Q: The target is 5-hydroxyisourate hydrolase: MSRSHITTHVLDTGTGRPAVGVSARLDRQTPDGWQEVAEGTTDDDGRITSLGPEALEAGTYRIDFETGSYFAAANTETFFPSVSLIFELTDPAQHYHVPLLISPFAYSTYRGS

The starting nanobody, numbered sequentially along the chain, is: QVQLQESGGGLVQAGGSLRLSCAASGSDGIALVEDWDRQAPGKQRELVATIDFLGITAYADSVKGRFTISRDNAKNTVYLQMNSLKPEDTAVYYCNALYLIGDDEYKFYWGQGTQVTVSS

Predicted starting complex, target first:
């Protein structure tokens, strides 16, 4: 099964379910600012496995998650209108999994496998 | 497989305190986030308190300053200390946990709930 070089998994810890239908945008940092690489939406398991190409160059990347819209669709107020994660892709031979654990008033992330 | 068991609920007068426990037993894995939720009759379930794998806690505004979530890793147990209880805290309280199993498998587990009733 092919997958993008960067993948993510959004889990709604407030409801105890995958966060389905969360939109995300992947950008790469350039001297002129951020350049869009891809967009994706979490599937029924809360994953985005097709977020850009299968091979990316080393660089600084940003994923913006539209978590506010996700919570708004559930009639749930949130402190965070969105979540933006910036990370380094330093070794193009490695896979980069960037999970996001969300609730209405907290989030957590870490580098996954 | 992980099983979560809540205990410590009951009837208490307004202004009183209770401590809920959520004991985890079962298979391997790392608890990434552990939460307490509650659901009052006729209301939607709401997140009350959360603690993540770094021990960072956060609370709903309605309980901030009165409730404290904590974890005892040696006992695989998460607690919710509820002080200054009000009748509006009456609800079934559920614990739940997100576990990382192996490298990339994420599983949610839920307890059965424990009733807290706060009389005026």
């Amino acid at each position: 099964m092919s997958r993008s070089h960067i993948t993510t998994h959004v889990l709604d810890t407030g409801t105890g379910r995958p966060a389905v239908g969360v939109s995300a945008r992947l950008d790469r940092q350039t001297p002129d600012g951020w350049q869009e690489v891809a967009e994706g939406t979490t599937d029924d398991d809360g994953r985005i496995t097709s977020l850009g190409p299968e091979a990316l160059e080393a660089g600084t990347y940003r994923i913006d998650f539209e978590t506010g819209s996700y919570f708004a669709a559930a009639n749930t107020e949130t402190f965070f209108p969105s979540v933006s994660l910036i990370f380094e892709l330093t070794d193009p031979a490695q896979h980069y999994h960037v999970p996001l654990l969300i609730s209405p008033f907290a989030y957590s992330t870490y580098r996954g496998s | 497989q992980v099983q979560l068991q809540e205990s410590g609920g009951g009837l208490v007068q307004a202004g009183g305190s209770l401590r809920l426990s959520c004991a985890a037993s079962g298979s391997d894995g790392i608890a990434l986030v552990e939460d307490w939720d509650r659901q009052a009759p006729g209301k939607q379930r709401e997140l009350v308190a959360t603690i993540d794998f770094l021990g960072i806690t956060a609370y709903a505004d309605s309980v901030k300053g009165r409730f404290t979530i904590s974890r005892d890793n040696a006992k695989n147990t998460v607690y919710l200390q509820m002080n200054s209880l009000k009748p509006e805290d009456t609800a079934v309280y559920y614990c739940n946990a997100l576990y990382l199993i192996g490298d990339d498998e994420y599983k949610f587990y839920w307890g059965q709930g424990t009733q807290v009733t706060v009389s005026s």

All structures and binding outcomes here are computational predictions, and none has been measured.

The first step is L to R at position 54, in the binder's CDR2, where leucine has no steady target contact. Is the target predicted to be bound more firmly?

A: Yes, more firmly. The arginine hydrogen-bonds to target S108, probably because its long, polar side chain reaches a partner that leucine cannot use. This variant becomes the template, the design that further mutations build on.

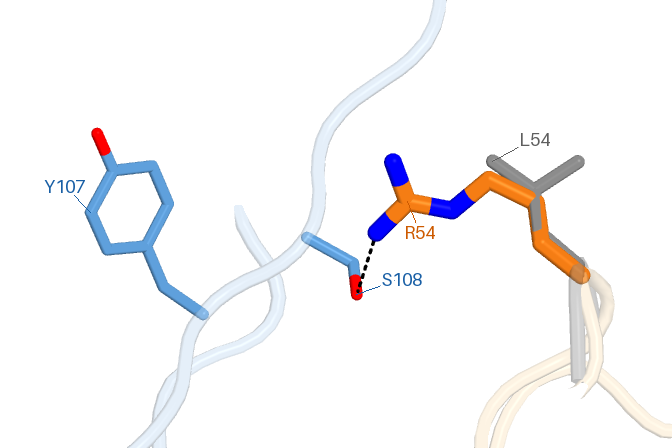
L to R at binder position 54 near target Y107 and S108, with the old side chain gray, the new one orange and target residues blue. The close-ups each come from a single predicted structure, whose polar contacts are dashed; the text goes by what most predictions agree on, which may be fewer bonds.

Q: Next come A to P at position 31, R to L at 54 and K to E at 107. Of these, only R54 has a steady contact, with target S108. Gain, loss or neutral?

A: A predicted loss. None of the new residues makes steady contact, though binder D104 now packs against target H97. Giving up the arginine's hydrogen bond plausibly contributes, but the other mutations may too. The template stays.

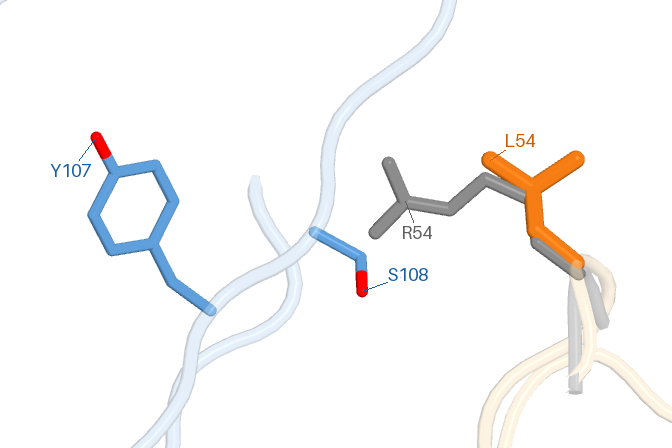
R to L at binder position 54, with target Y107 and S108.

Q: In CDR3, take L to I at position 100, Y to E at 106 and F to L at 108. L100 grazes target Y110. Y106 packs against target H9, L11 and Y110, hydrogen-bonding to the last, while F108 covers target L11, D12, T13, G16 and R17. Should this keep, gain or lose binding?

A: It is likely to lose a great deal, and no reliable bound arrangement emerges. Removing both aromatic rings probably strips away much of the loop's packing, although no single mutation can be blamed.

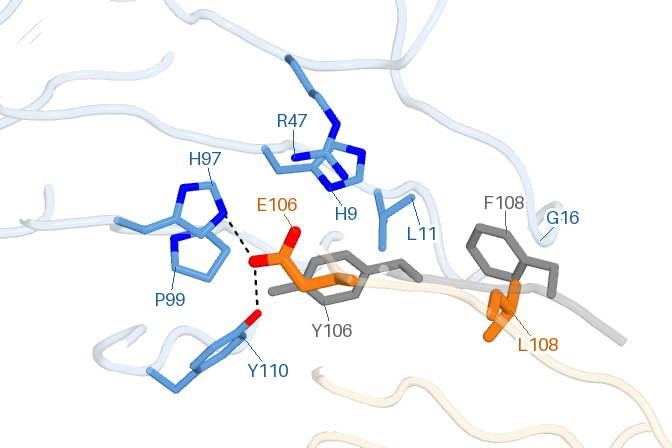
Y to E at binder position 106 and F to L at 108, with target H9, L11, G16, R47, H97, P99 and Y110.

Q: What verdict would you give L to F at position 32, in CDR1, where leucine rests against target L101 and Y110?

A: Strongly unfavourable; predicted binding drops sharply, and the binder cannot be placed with confidence. Both side chains are hydrophobic, so the ring may simply be too bulky.

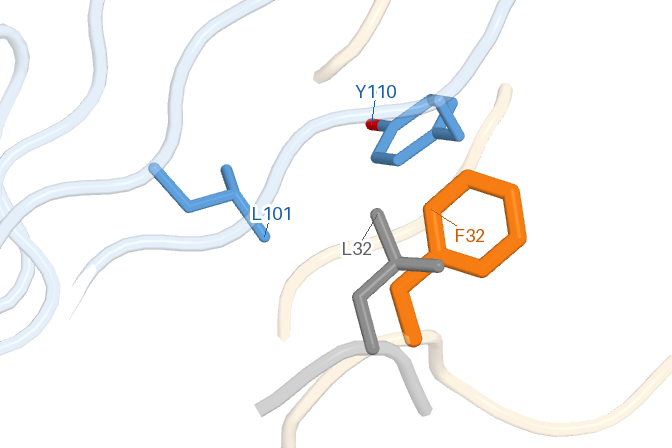
L to F at binder position 32, with target L101 and Y110.

Q: Would Y to G at position 59 make the binder better? This CDR2 tyrosine only brushes target F105.

A: Probably, yes, and the mutation joins the template. Glycine also just brushes target F105, so the contacts do not explain the predicted gain.

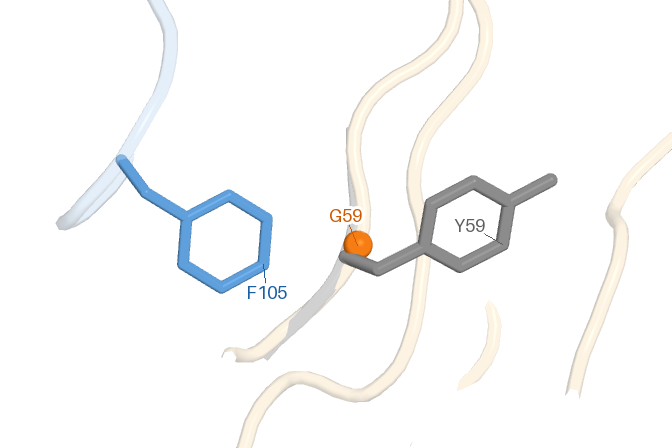
Y to G at binder position 59, with target F105.

Q: Does Y to F at position 106 leave the target bound more firmly than the template does? The tyrosine packs against target H9, L11 and Y110 and hydrogen-bonds to that Y110.

A: No, less firmly, by prediction. Phenylalanine keeps the packing but loses the hydrogen bond, while binder D104 picks up one to target H97. Only a hydroxyl is removed, which suggests that this group matters.

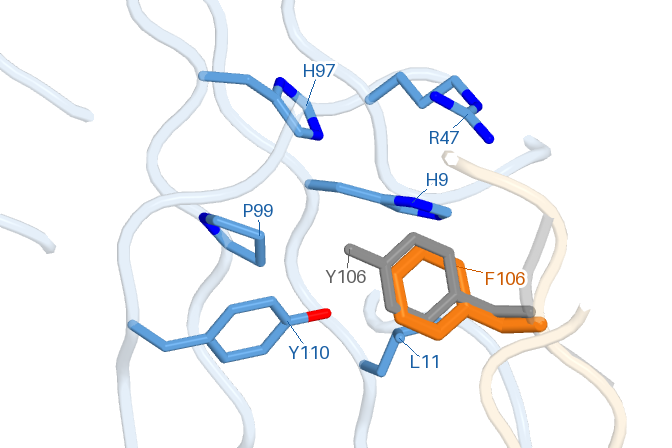
Y to F at binder position 106, with target H9, L11, R47, H97, P99 and Y110.

Q: How would you label A to D at position 58, where the CDR2 alanine sits against target F105: gain, loss or neutral?

A: A large predicted loss, with no trustworthy placement of the binder. A methyl group suits an aromatic neighbour, whereas a carboxylate would probably have to shed water there without compensation.

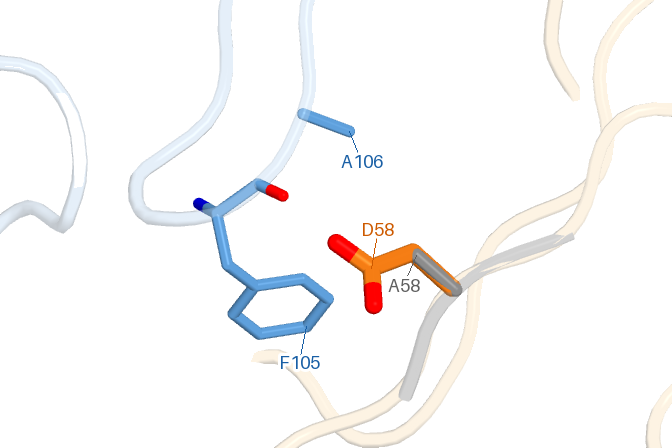
A to D at binder position 58, with the variant laid onto the earlier design's pose beside target F105 and A106.

Q: Is D to L at position 35 expected to keep, gain or lose binding? This CDR1 aspartate lightly touches target T13 and G14.

A: Likely to lose heavily. The binder shifts, leaving the leucine grazing target T15 and G16. Binder V33 trades target L101 for G16, binder L32 leaves target Y110, and binder L47 leaves target F105. Binder F53 meets target L101 and binder R54 bonds to target S108, apparently without compensating. The aspartate may help set the binder's position despite its faint contacts.

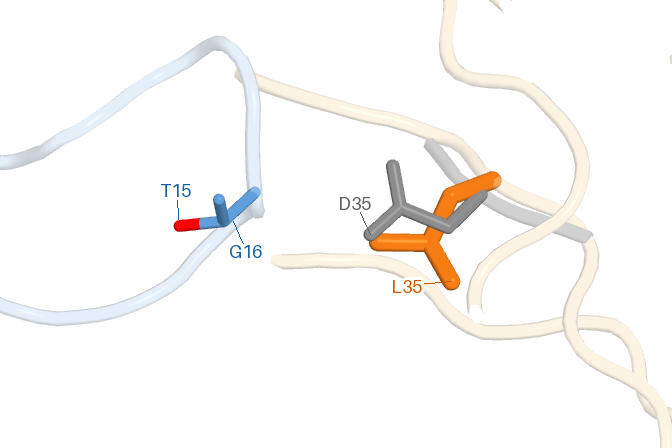
D to L at binder position 35, with the old binder laid onto the new pose beside target T15 and G16.

Q: What is the verdict on T to P at position 57, G to H at 59 and N to Q at 96 together? In CDR2, T57 has no steady contact and G59 skims target F105; in CDR3, N96 skims target T13.

A: Favourable; predicted binding goes up, and all three enter the template. Q96 hydrogen-bonds to the backbone of target T13, while P57 and H59 make as little contact as their predecessors. Binder D52 gains packing against target S108, and binder Y106 loses its packing against target Y110. Glutamine's extra reach may help, but the credit belongs to the set.

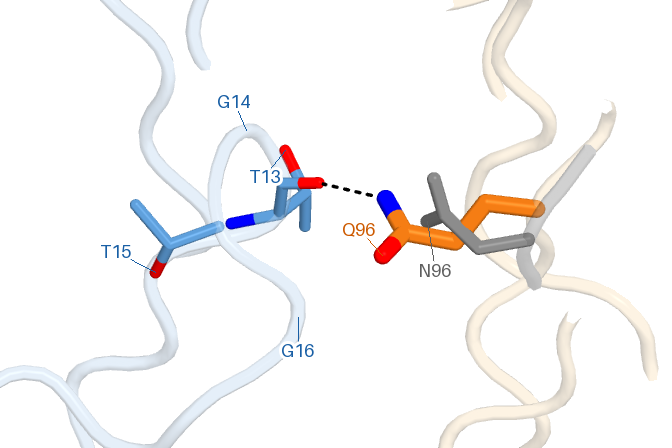
N to Q at binder position 96, with target T13, G14, T15 and G16.

Q: Would F to N at position 53 improve the binder? The CDR2 phenylalanine lies against target Y110.

A: Probably not; it looks far worse. Asparagine finds no steady contact, and binder D52 stops packing against target S108. Binder Y106 regains packing against target Y110, but that seemingly cannot replace the lost aromatic pairing.

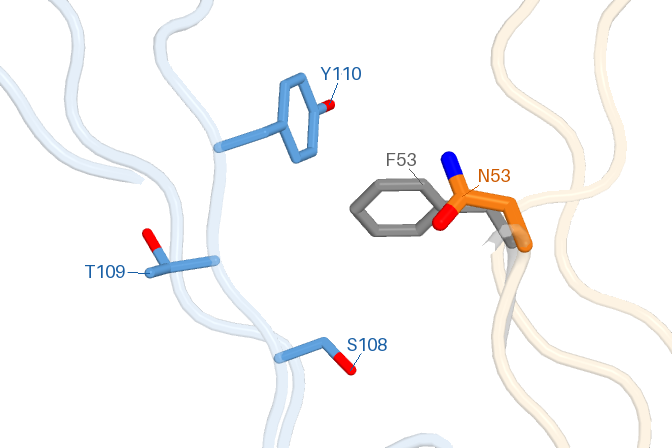
F to N at binder position 53, with target S108, T109 and Y110.

Q: Does D to L at position 104 give a firmer hold? This CDR3 aspartate forms a salt bridge and a backbone hydrogen bond with target R47.

A: No, the predicted hold is much weaker. Leucine keeps the backbone bond and packs against target H97, but cannot form the salt bridge. A bulky, greasy side chain may be a poor match for these polar surroundings.

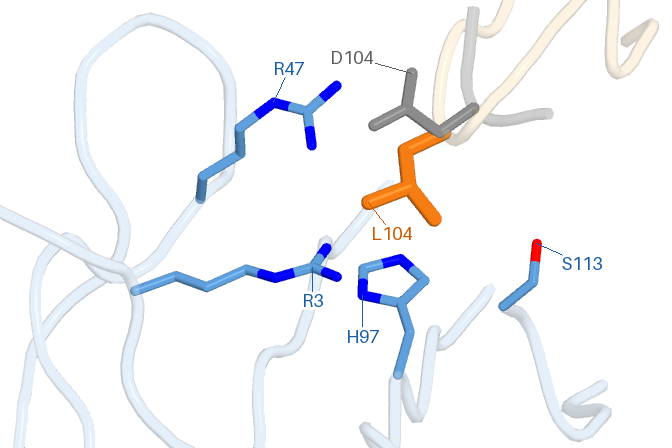
D to L at binder position 104, with target R3, R47, H97 and S113.

Q: L to F at position 32 returns, now on the updated template, where leucine still contacts target L101 and Y110. Gain, loss or neutral?

A: A large predicted loss again. This time the ring is modelled against both residues, but binder V33 loses target L101, and binder D52 loses its hydrogen bond and packing with target S108. The extra bulk seems to displace neighbouring contacts.

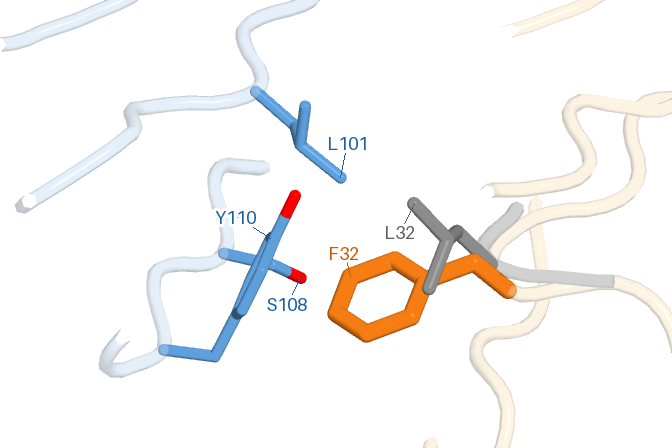
L to F at binder position 32, with target L101, S108 and Y110.

Q: Should D to T at position 103, a CDR3 residue just grazing target S113, keep, gain or lose binding?

A: Likely to keep it. Threonine makes the same faint contact, so the charge appears dispensable at this edge. The template is unchanged.

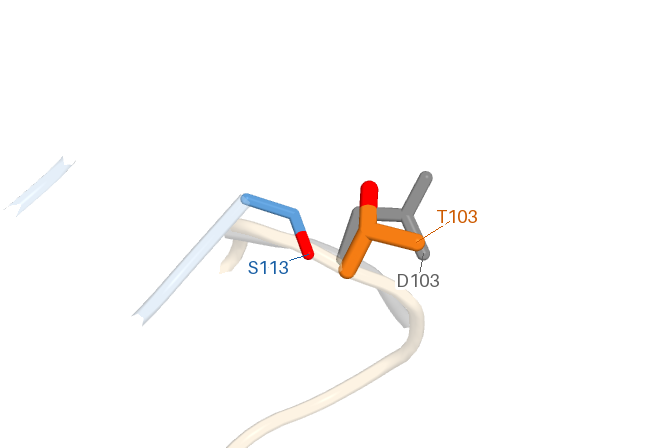
D to T at binder position 103, with target S113.

Q: What verdict goes to V to I at position 33, in CDR1, where valine nestles against target T13 and L101?

A: Neutral; predicted binding is about flat, so valine stays. Isoleucine keeps both contacts, while binder Y106 gains packing against target Y110 and binder D52 loses packing against target S108. There seems to be room for the extra carbon, but no reward.

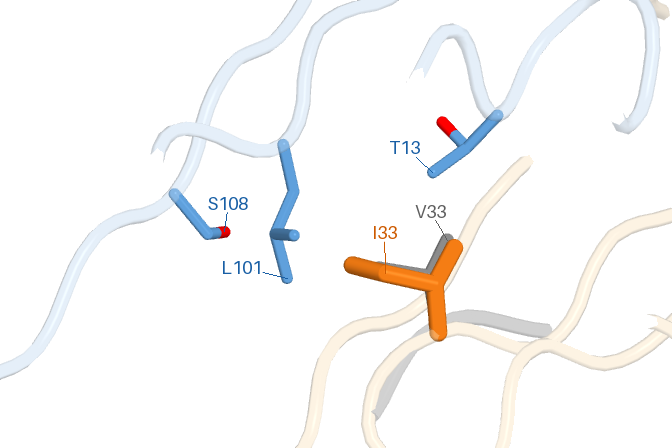
V to I at binder position 33, with target T13, L101 and S108.

Q: Would Y to N at position 106 make a better binder? Here the tyrosine packs against target H9 and L11 and hydrogen-bonds to target Y110.

A: Probably not; it looks worse. Asparagine touches target L11 and hydrogen-bonds to target H9 instead. Binder D104 loses its salt bridge, and binder D52 its packing against target S108. Taken with the phenylalanine result, this suggests the site favours a ring and hydroxyl together.

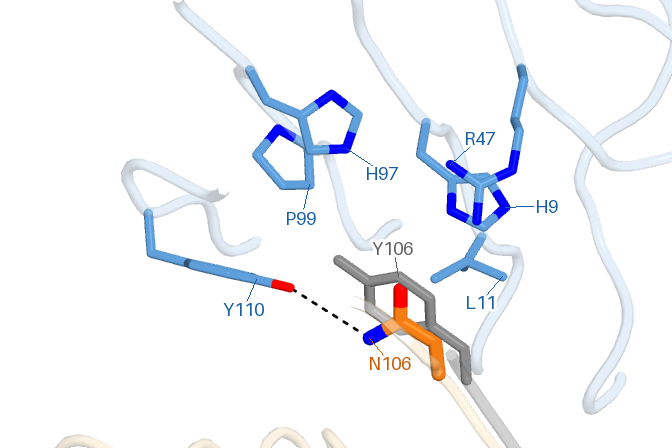
Y to N at binder position 106, with target H9, L11, R47, H97, P99 and Y110.

Q: Is the target held more firmly with D to W at position 52? This CDR2 aspartate hydrogen-bonds to target S108 and packs against it.

A: No, far less firmly in the prediction, which yields no dependable bound arrangement. Tryptophan probably overfills the space, and it cannot accept a hydrogen bond as aspartate does.

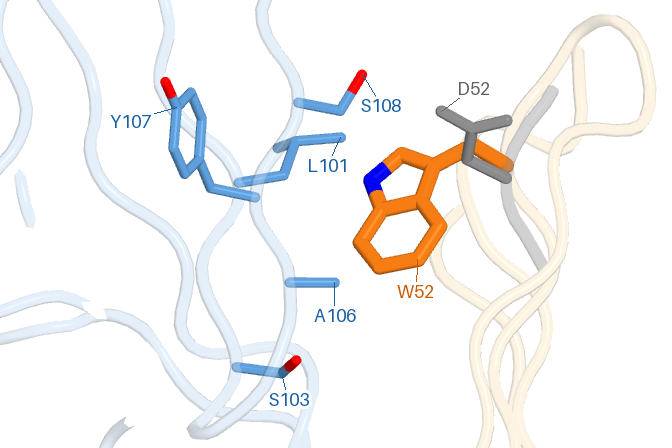
D to W at binder position 52, with target L101, S103, A106, Y107 and S108.

Q: Now take D to S at position 104, where aspartate has its salt bridge and backbone bond to target R47. Gain, loss or neutral?

A: Predicted neutral, so the template stands. Serine retains only the backbone bond. The salt bridge therefore looks dispensable, and leucine's penalty more likely comes from its bulk or hydrophobicity.

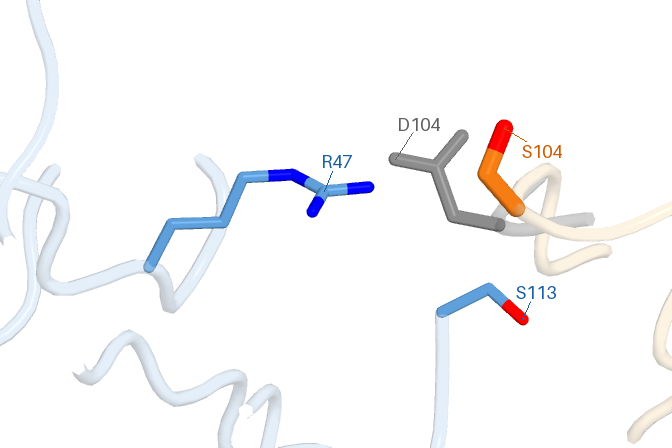
D to S at binder position 104, with target R47 and S113.

Q: Is V to Q at position 33 expected to keep, gain or lose binding? The valine contacts target T13 and L101.

A: Likely to lose a lot. Glutamine touches and hydrogen-bonds to target T13 but abandons target L101, and binder D52 loses packing against target S108. Since isoleucine is tolerated, hydrophobic contact with L101 seems worth more than the new bond.

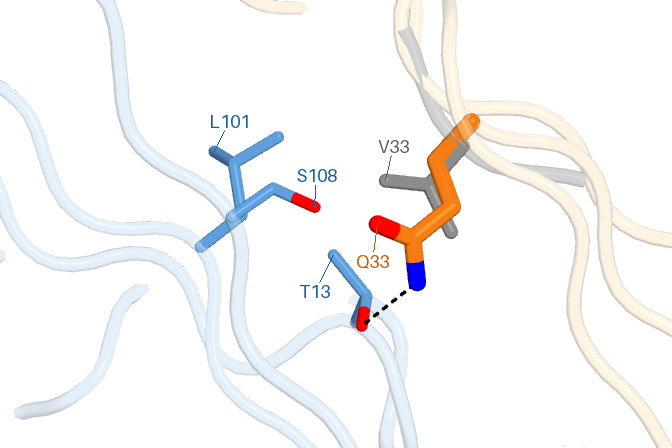
V to Q at binder position 33, with target T13, L101 and S108.

Q: What is your verdict on L to I at position 32, where leucine sits against target L101 and Y110?

A: Very unfavourable; predicted binding falls steeply. Isoleucine reaches the same residues, and binder Y106 even gains packing against target Y110, so the contacts do not account for it. With phenylalanine also disfavoured, leucine's particular shape may be what matters.

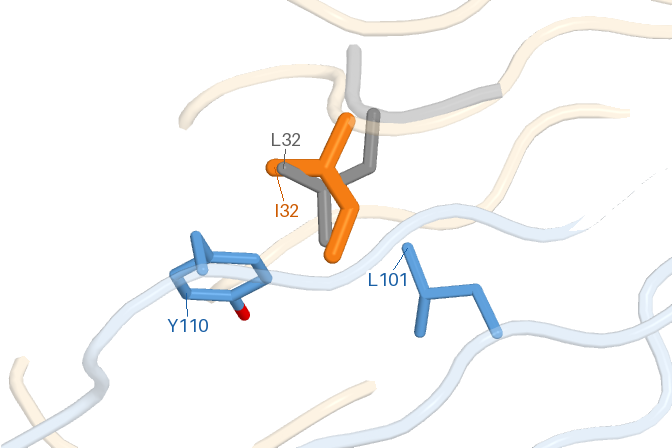
L to I at binder position 32, with target L101 and Y110.

Q: Which design comes out best overall?

A: The template from step nine, which carries R54, P57, H59 and Q96. It has a confidently modelled interface and is predicted to bind far better than the start, although R54's early hydrogen bond is not among its steady contacts.

Its sequence is: QVQLQESGGGLVQAGGSLRLSCAASGSDGIALVEDWDRQAPGKQRELVATIDFRGIPAHADSVKGRFTISRDNAKNTVYLQMNSLKPEDTAVYYCQALYLIGDDEYKFYWGQGTQVTVSS

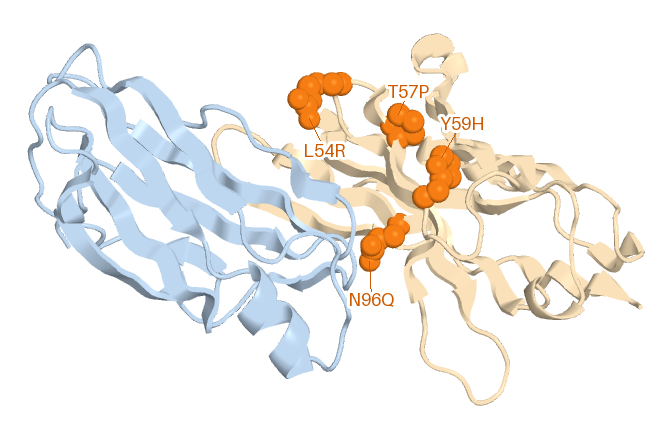
The whole final complex, with the target pale blue, the binder pale orange and side chains that differ from the start as orange spheres.

Q: What does this target want from a binder?

A: The predictions favour closely fitted hydrophobic side chains over its strand residues L11 and L101 and loop residues T13 and Y110. On the binder, that means leucine at 32, valine or isoleucine at 33, phenylalanine at 53 and tyrosine, with its hydroxyl, at 106. Binder L98, F108 and W110 extend the packing, though none is tested alone. Target F105 meets binder L47, A58 and A60, with small, nonpolar alanine preferred over aspartate at 58.

Among the binder's polar positions, they favour aspartate at 52 facing target S108, arginine at 54, aspartate at 35, and aspartate or serine at 104, whose backbone bonds to target R47. Glutamine at 96 reaches the target backbone, but its benefit is seen only alongside P57 and H59.

They disfavour extra bulk at binder positions 32 and 52, altered branching at 32, polar replacements at 33, 53 and 58, and leucine at 35 or 104.